# A helical minibinder on a Marinobacterium PilZ domain

Our starting design was an 80-residue helical minibinder, set against a PilZ domain-containing protein from Marinobacterium.

The target sequence: MHDDRRLHPRVDTDLDAQVLVGQDNLPVRMVNLSVGGLMIEGSGQLAGLSASPATGTIEIGVRFDLEHQPVNGTCRVVYKRRLSADKAALGLKIIDMDEALRAAIDRYVRKNLTY

The starting binder: MSPSMERAKALIRELYEQIVPKMSPEDARKLEAIEQRIQRAETKEELQDAFYDFMYAVEDSGDLGSILGQGEEIQEVIDQ

This is the structural model for those sequences.
């Protein structure tokens, strides 16, 4: 039984994804996923992303396939972690995504939490 | 419990006390539950998991966008 004090369950993943930073698509690895967000690992340059002075946020695009369903959306960086000189992790909150694609994530997460 | 975990928990509590007055009562209750998980954590894995939830809950509650730097500092302490 899940504790009510926890956010949505996260599933561990090992999926290819891409993030859009400015004009650049960067390959990353998705290491967990929930209905509200995902964690990715990629190039160490991701640890150097700076919040916009105007908004105080870092917003990036994300793209990945989830069981043959292309998924894309806009995320806000919630968390940055430098893992090494050449590797970083980002925690991403999904802030804009088609409802059908959010539903696809929900189905995937529910399927992979229960056997 | 390691000194780095104790220091991380103290820093998270300071951040929590800074943020809670800006939140709706409903959001503050959710964050309080996560803060309790943080303080009860006995392993770095438990602390890390709760801290992720904390940061997501802060973002979900609205505009607290300038806390990313404090989050990074806390993460560095957790990693020690």
């Amino acid at each position: 039984m899940h504790d009510d004090r926890r956010l949505h369950p996260r599933v561990d993943t090992d999926l290819d994804a891409q993030v859009l930073v400015g004009q650049d698509n960067l390959p990353v690895r998705m290491v967990n996923l929930s209905v509200g967000g995902l964690m990715i690992e990629g190039s160490g340059q991701l640890a150097g992303l700076s919040a916009s002075p105007a908004t105080g946020t870092i917003e990036i695009g994300v793209r990945f396939d989830l069981e043959h369903q292309p998924v894309n959306g806009t995320c806000r960086v919630v968390y940055k972690r430098r893992l090494s000189a050449d590797k970083a992790a980002l925690g991403l909150k999904i802030i804009d995504m088609d409802e059908a694609l959010r539903a696809a994530i929900d189905r995937y997460v529910r399927k992979n939490l229960t056997y | 419990m390691s000194p780095s975990m104790e220091r991380a928990k103290a820093l998270i509590r300071e951040l929590y006390e800074q943020i809670v007055p800006k939140m709706s009562p409903e959001d503050a209750r959710k964050l309080e539950a996560i803060e309790q998980r943080i303080q009860r954590a006995e392993t770095k894995e438990e602390l890390q998991d709760a801290f992720y939830d904390f940061m997501y809950a802060v973002e979900d509650s609205g505009d607290l966008g300038s806390i990313l730097g404090q989050g990074e500092e806390i993460q560095e302490v957790i990693d020690q």

Binder helix 3 lay across the target's strands, with Tyr52 and Tyr56 in the middle and acidic residues reaching for the target's Arg10, Arg76 and Lys93. Helix 4 followed the strand carrying the target's Val78 to Arg81, while helix 2 touched Arg5 in its N-terminal loop.

All the complexes here were computer models, so every structure and binding outcome is a prediction rather than a measurement. Each round made substitutions in the parent sequence, the best binder up to that point, and was judged against it.

## The acidic residues of helix 3

Round 1 combined D49E, E59R and Q75F. The binder's Asp49 had formed a salt bridge with the target's Arg10, Glu59 had engaged Arg76, Val78 and Lys93, and Gln75 had rested on Arg81. The trio was expected to hurt binding badly. No reliable pose emerged. An arginine facing two positive side chains was a plausible culprit, though it was not tested alone.

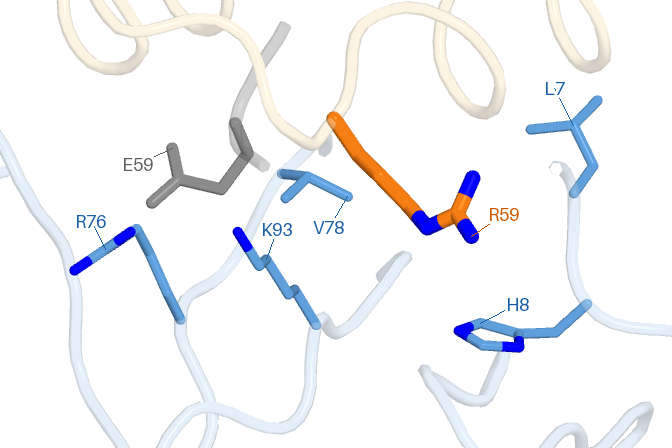
E59R near the target's Leu7, His8, Arg76, Val78 and Lys93, with the old side chain gray, the new one orange and target residues blue. Dashes in these pictures mark polar contacts in a single prediction; the text follows the consensus of the predictions, so the two can differ.

Round 2 brought Q36D, R37Y and D53W. On the binder, Gln36 had no steady partner, Arg37 leaned on the target's Arg5, and Asp53 paired with its Arg10. These changes were expected to hurt. The binder's placement became uncertain, perhaps because tryptophan put bulk where a negative charge had met Arg10.

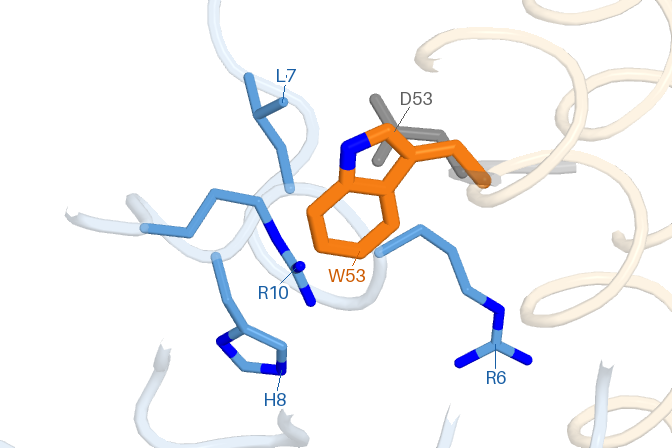
D53W with the target's Arg6, Leu7, His8 and Arg10.

## Along helix 4

In round 3, L68N replaced a leucine that nestled against the target's Ile58, Val78 and Tyr79. A large loss of binding was expected. The model offered no trustworthy pose, but a polar amide would be a poor match for that hydrophobic patch.

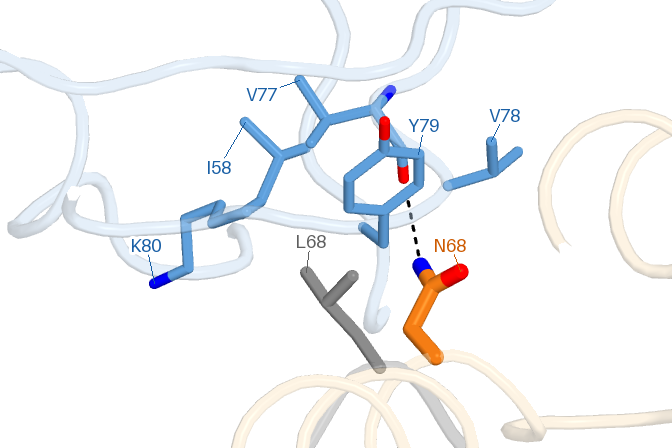
L68N with the target's Ile58, Val77, Val78, Tyr79 and Lys80.

Round 4 made E72Q, at a glutamate that lay along the target's Lys80 and formed a salt bridge with it. This, too, was expected to hurt. Again the pose was unsettled; glutamine kept the shape but not the charge, suggesting that the attraction had been useful in this setting.

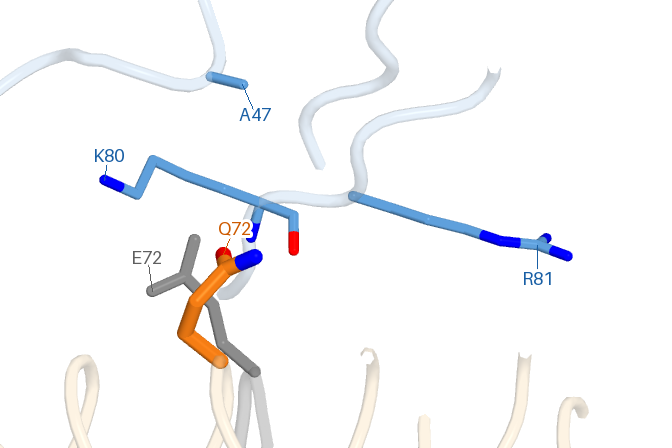
E72Q with the target's Ala47, Lys80 and Arg81.

Round 5 tried L64I, where the binder's leucine had no consistent contact with the target. The substitution was expected to help, and it entered the parent sequence. Isoleucine made no consistent contact either, so the interface offered no explanation.

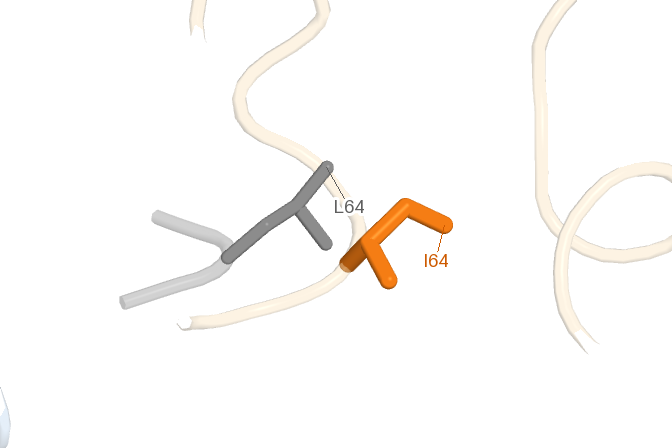
L64I, with no target residue close enough to be drawn.

## The N-terminal loop and the central strands

Round 6 joined R37W and R40E in helix 2 with E59D in helix 3. In this parent sequence neither arginine held on to the target, while Glu59 paired with the target's Arg76 and touched Val78. Together they were expected to help, and all three were carried forward.

Trp37 now lay against the target's Arg5 and Arg6, Glu40 formed a salt bridge with Arg5, and Asp59 bridged to both Arg76 and Lys93. The binder's Asp53 also gained a hydrogen bond to the target's Leu7 backbone. Shedding positive charge beside an arginine-rich loop made chemical sense, although no single substitution could claim the credit.

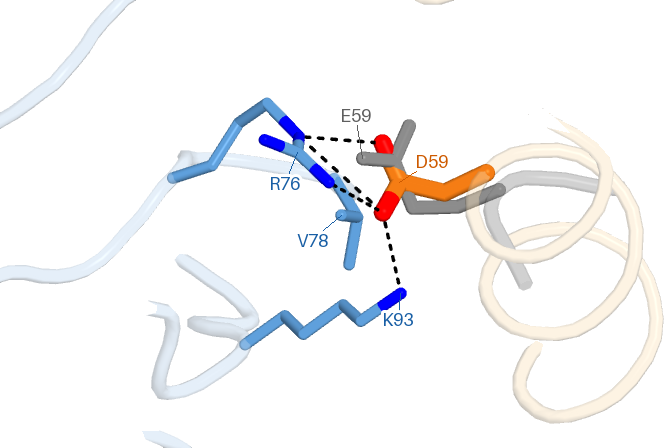
E59D with the target's Arg76, Val78 and Lys93.

In round 7, Q36E altered a glutamine that only grazed the target's Arg5. Binding was expected to stay about the same, so the parent sequence stood. The glutamate also just grazed Arg5, apparently too peripheral for its charge to count.

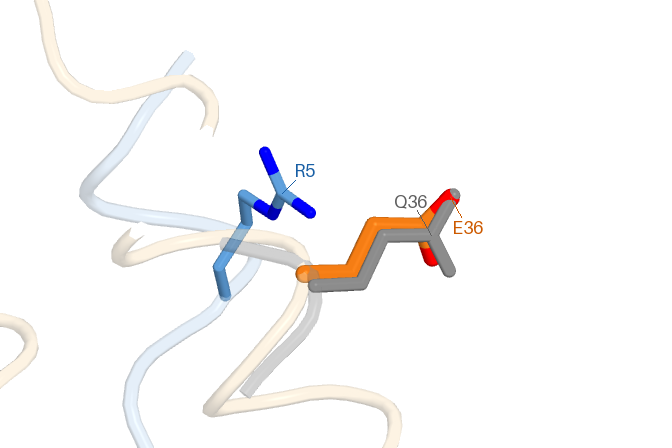
Q36E with the target's Arg5.

Round 8 grouped E40Y, D49E and F51Y. The binder's Glu40 had paired with the target's Arg5, Asp49 with Arg6 and Arg10, and Phe51 had rested on Tyr79. The set was expected to hurt considerably. Tyr40 found no steady partner and Glu49 kept only Arg6, while Tyr51 stayed on the target's Tyr79. The lost salt bridges seemed the likeliest cause.

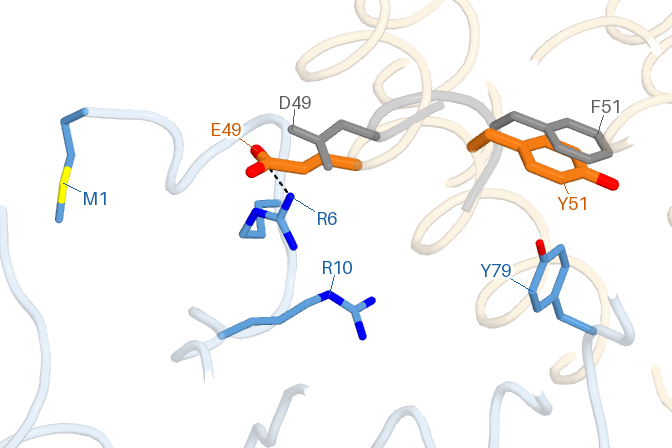
D49E and F51Y with the target's Met1, Arg6, Arg10 and Tyr79.

Round 9 paired Y56E with L68V. The binder's Tyr56 had packed against the target's Val78, Leu92 and Lys93 and hydrogen-bonded to the Leu92 backbone; Leu68 had covered Ile58 and the stretch from Val77 to Lys80. A severe drop in binding was expected. Glu56 turned to the target's Leu7 and Arg10, the binder's Asp49 lost its bridge to Arg10, and Val68 reached only Val78. New salt bridges apparently could not make up for so much lost packing.

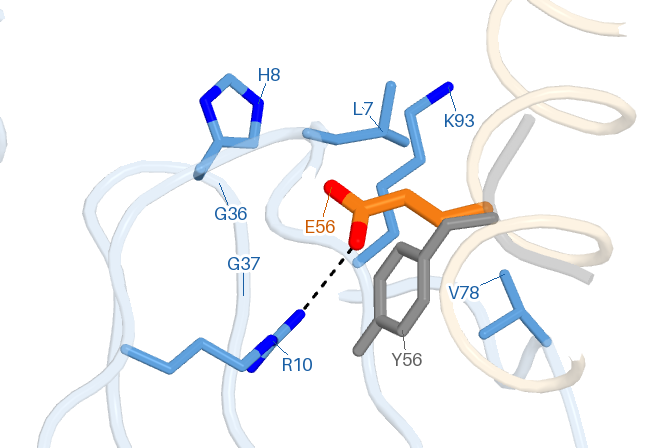
Y56E with the target's Leu7, His8, Arg10, Gly36, Gly37, Val78 and Lys93.

## The charged rim

Round 10 introduced D79L near the binder's C-terminus, where the aspartate formed a salt bridge with the target's Arg81. This lone change was expected to hurt a great deal. Leucine still touched Arg81, but the binder's Leu68 slipped off the target's Ile58 and Val77. The charge pair may have helped hold helix 4 in place.

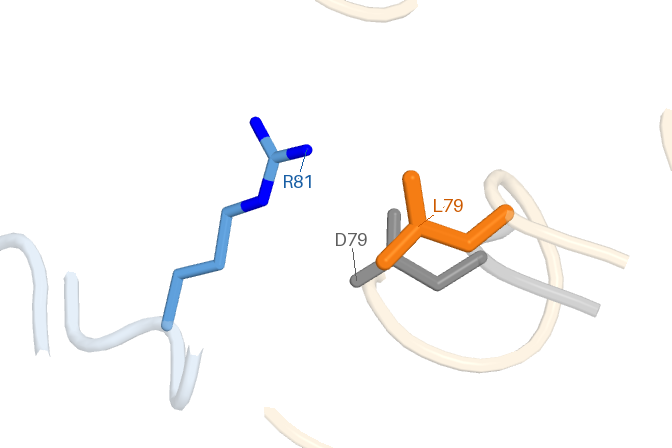
D79L with the target's Arg81.

In round 11 came S66D and E72L. The binder's Ser66 had brushed the target's Gly56, and Glu72 still paired with Lys80. Little change was expected, and neither was retained. Asp66 made no steady contact, while Leu72 lay against the target's Lys80 and Arg81. Packing on those long side chains may have offset the missing salt bridge in a way glutamine had not, though the accompanying substitution clouded that comparison.

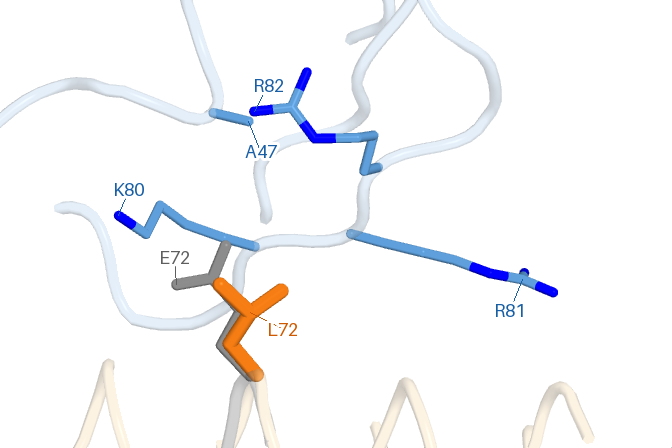
E72L with the target's Ala47, Lys80, Arg81 and Arg82.

Round 12 tested D49Y alone, replacing the aspartate that bridged the target's Arg6 and Arg10. It was expected to hurt. Tyrosine scarcely reached either arginine, and the binder's Asp53 lost its hold on the target's Leu7. A compact negative charge seemed to help organize this whole corner.

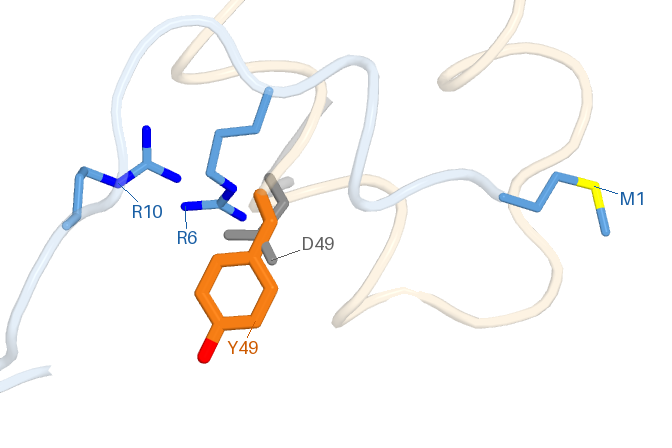
D49Y with the target's Met1, Arg6 and Arg10.

Round 13 combined A33F, D49N and D59E. The binder's Ala33 had skimmed the target's Arg5, Asp49 had held Arg6 and Arg10, and Asp59 had bridged Arg76 and Lys93 beside Val78. Weaker binding was expected. Phe33 settled on Arg5, but Asn49 made only a glancing contact with Arg6, and Glu59 kept its salt bridge to Arg76 alone. As before, the binder's Asp53 let go of the target's Leu7, again suggesting that position 49 needed its charge.

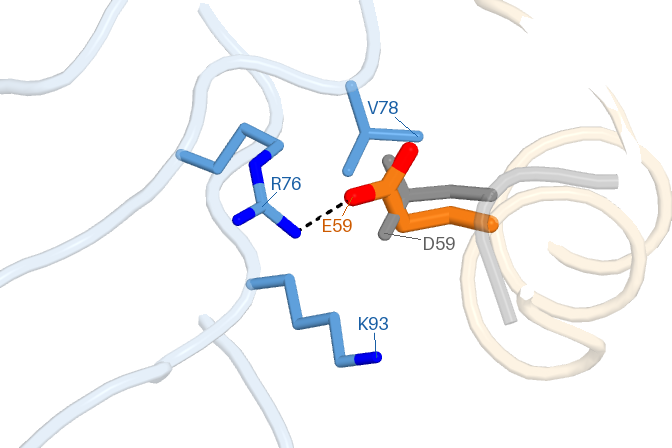
D59E with the target's Arg76, Val78 and Lys93.

## Around the target's Tyr79 and Lys93

Round 14 made Q75L in helix 4, where glutamine hydrogen-bonded to the target's Tyr79 and packed against both it and Arg81. The change was expected to help, and it joined the parent sequence. Leucine kept only the packing on Tyr79. Elsewhere, the binder's Tyr52 gained contact with the target's Val78 and a hydrogen bond to the Leu92 backbone, though Gln48 and Phe51 lost their contacts with Tyr79. A nonpolar neighbor for that ring may have let the binder seat better.

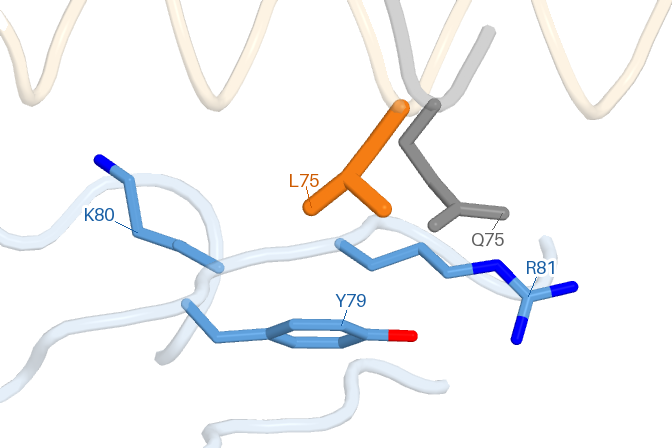
Q75L with the target's Tyr79, Lys80 and Arg81.

In round 15, D60Q replaced an aspartate paired with the target's Lys93. No real difference was expected, and Asp60 stayed. Glutamine hardly met the lysine, so this salt bridge looked dispensable, perhaps because the binder's Asp59 was available to the same partner.

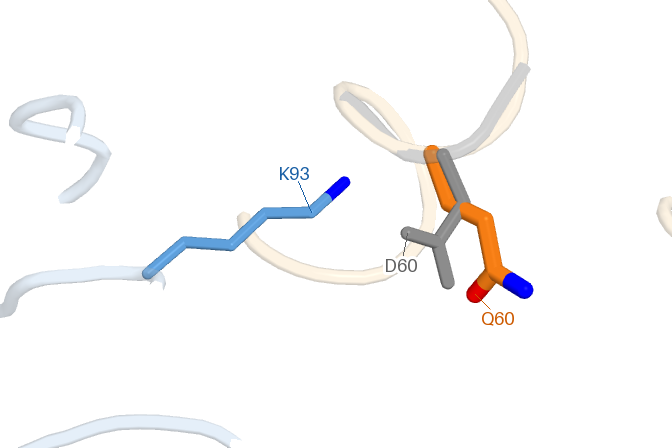
D60Q with the target's Lys93.

Round 16 coupled M55F with L68N. Both old side chains had rested on the target's Val78, and Leu68 also on Ile58. The pair was expected to hurt sharply. Phe55 reached the target's Val78 and Tyr79, but Asn68 all but left the surface, and the binder's Tyr52 lost much of its packing. As in round 3, giving up the leucine was the likely problem.

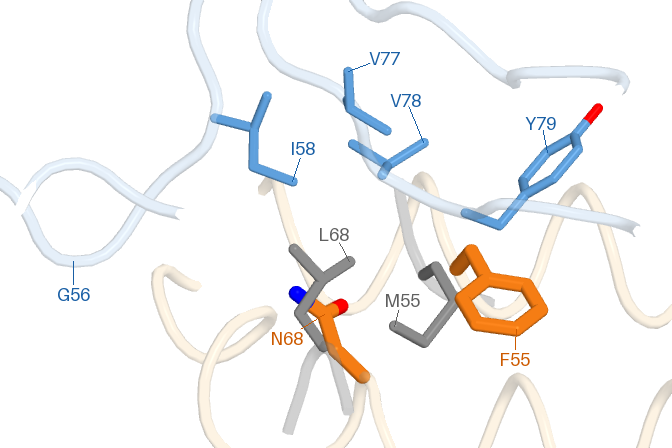
L68N and M55F with the target's Gly56, Ile58, Val77, Val78 and Tyr79.

## The aromatic face of helix 3

Round 17 brought Q48R and Y52W. The binder's Gln48 had lightly touched the target's Tyr79 and Arg81; Tyr52 had sat among Arg10, Met39, Val78, Tyr79 and Gly91, hydrogen-bonding to the Leu92 backbone. These substitutions were expected to help, and both were kept.

Trp52 retained that packing and traded the hydrogen bond for packing on Leu92. In helix 4, Ile64 reached the target's Thr57, and Gly65 formed a backbone hydrogen bond with its Gly56. Arg48 lay against the target's Arg81 despite their like charges. The larger ring plausibly filled the site better, but the two effects were not separated.

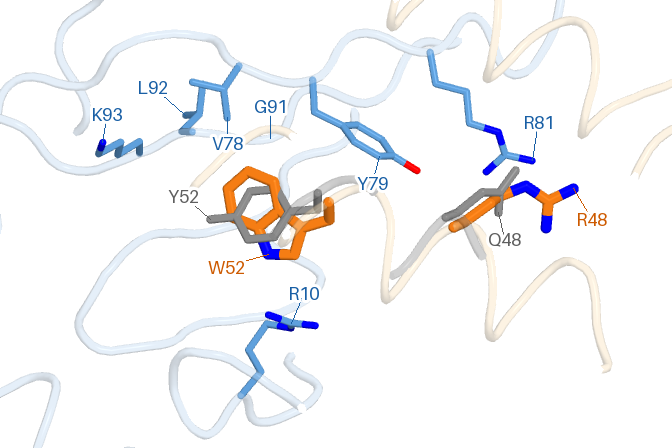
Y52W and Q48R with the target's Arg10, Val78, Tyr79, Arg81, Gly91, Leu92 and Lys93.

Round 18 applied W37R, R48Q and Y56L. The binder's Trp37 had covered the target's Arg5 and Arg6, and Arg48 had lain on Arg81. Tyr56 by then touched Leu7, His8, Gly36 and Lys93, with a hydrogen bond to the Gly36 backbone. The combination was expected to hurt greatly.

Arg37 hydrogen-bonded to the target's Arg5 backbone but brought positive charge close to Arg5 and Arg10, and Gln48 made only faint contact. Leu56 packed on Leu7, Val78 and Lys93 but lost His8 and Gly36. Repulsion and the missing aromatic rings could both have contributed.

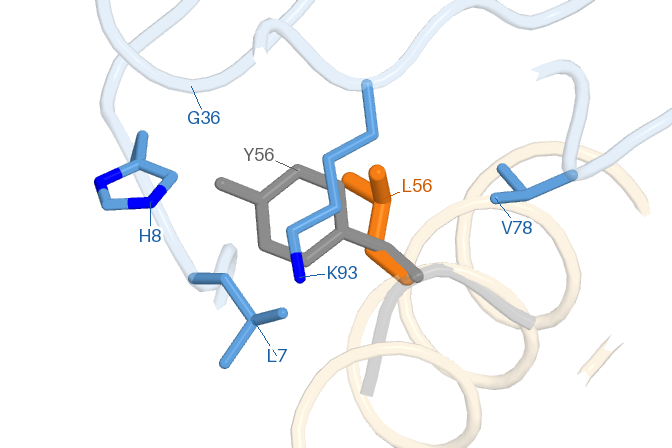
Y56L with the target's Leu7, His8, Gly36, Val78 and Lys93.

## What this surface asks of a binder

The best design came from round 17 and carried R37W, R40E, Q48R, Y52W, E59D, L64I and Q75L. Its interface was modeled with confidence, and it was predicted to bind far better than the starting design.

Its sequence: MSPSMERAKALIRELYEQIVPKMSPEDARKLEAIEQWIQEAETKEELRDAFWDFMYAVDDSGDIGSILGQGEEILEVIDQ

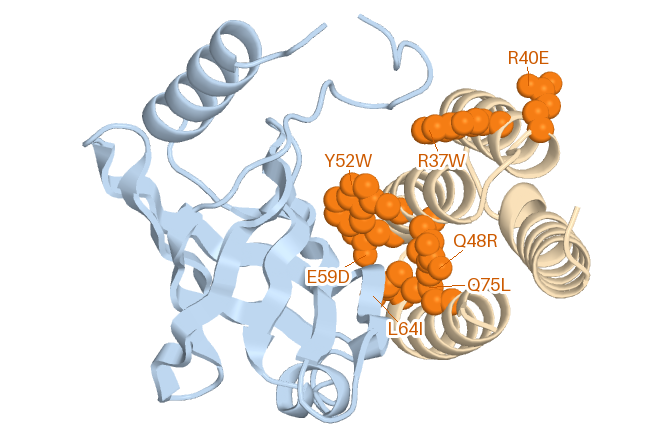
The whole final complex, with the target pale blue, the binder pale orange and side chains that differ from the start as orange spheres.

The predictions favored a hydrophobic center ringed by acids. On the binder, the center meant Trp52 over the target's Met39, Val78 and Tyr79, Tyr56 reaching the Gly36 backbone, Leu68 on the Ile58 and Val78 patch, and Leu75 against Tyr79. Isoleucine was preferred to leucine at 64, and Trp37 covered the target's Arg5 and Arg6. Support for the residues at 37, 52 and 56 came only from combined substitutions.

Around that center, the models favored binder aspartates at 49 for the target's Arg6 and Arg10, and at 79 for Arg81. Grouped substitutions also pointed to Glu40 for Arg5, Asp53 for Arg10, and Asp59 for Arg76 and Lys93. Binder positions 36 and 60 tolerated the changes tried alone, while 72 seemed to accept either a negative charge or nonpolar packing.

The predictions argued against a smaller or polar residue at binder position 68, against removing the charge at 49 or 79, and against giving up the ring at 56. They also cautioned against positive charge facing the target's N-terminal arginines or its Arg76 and Lys93, even though the binder's Arg48 was accommodated beside Arg81.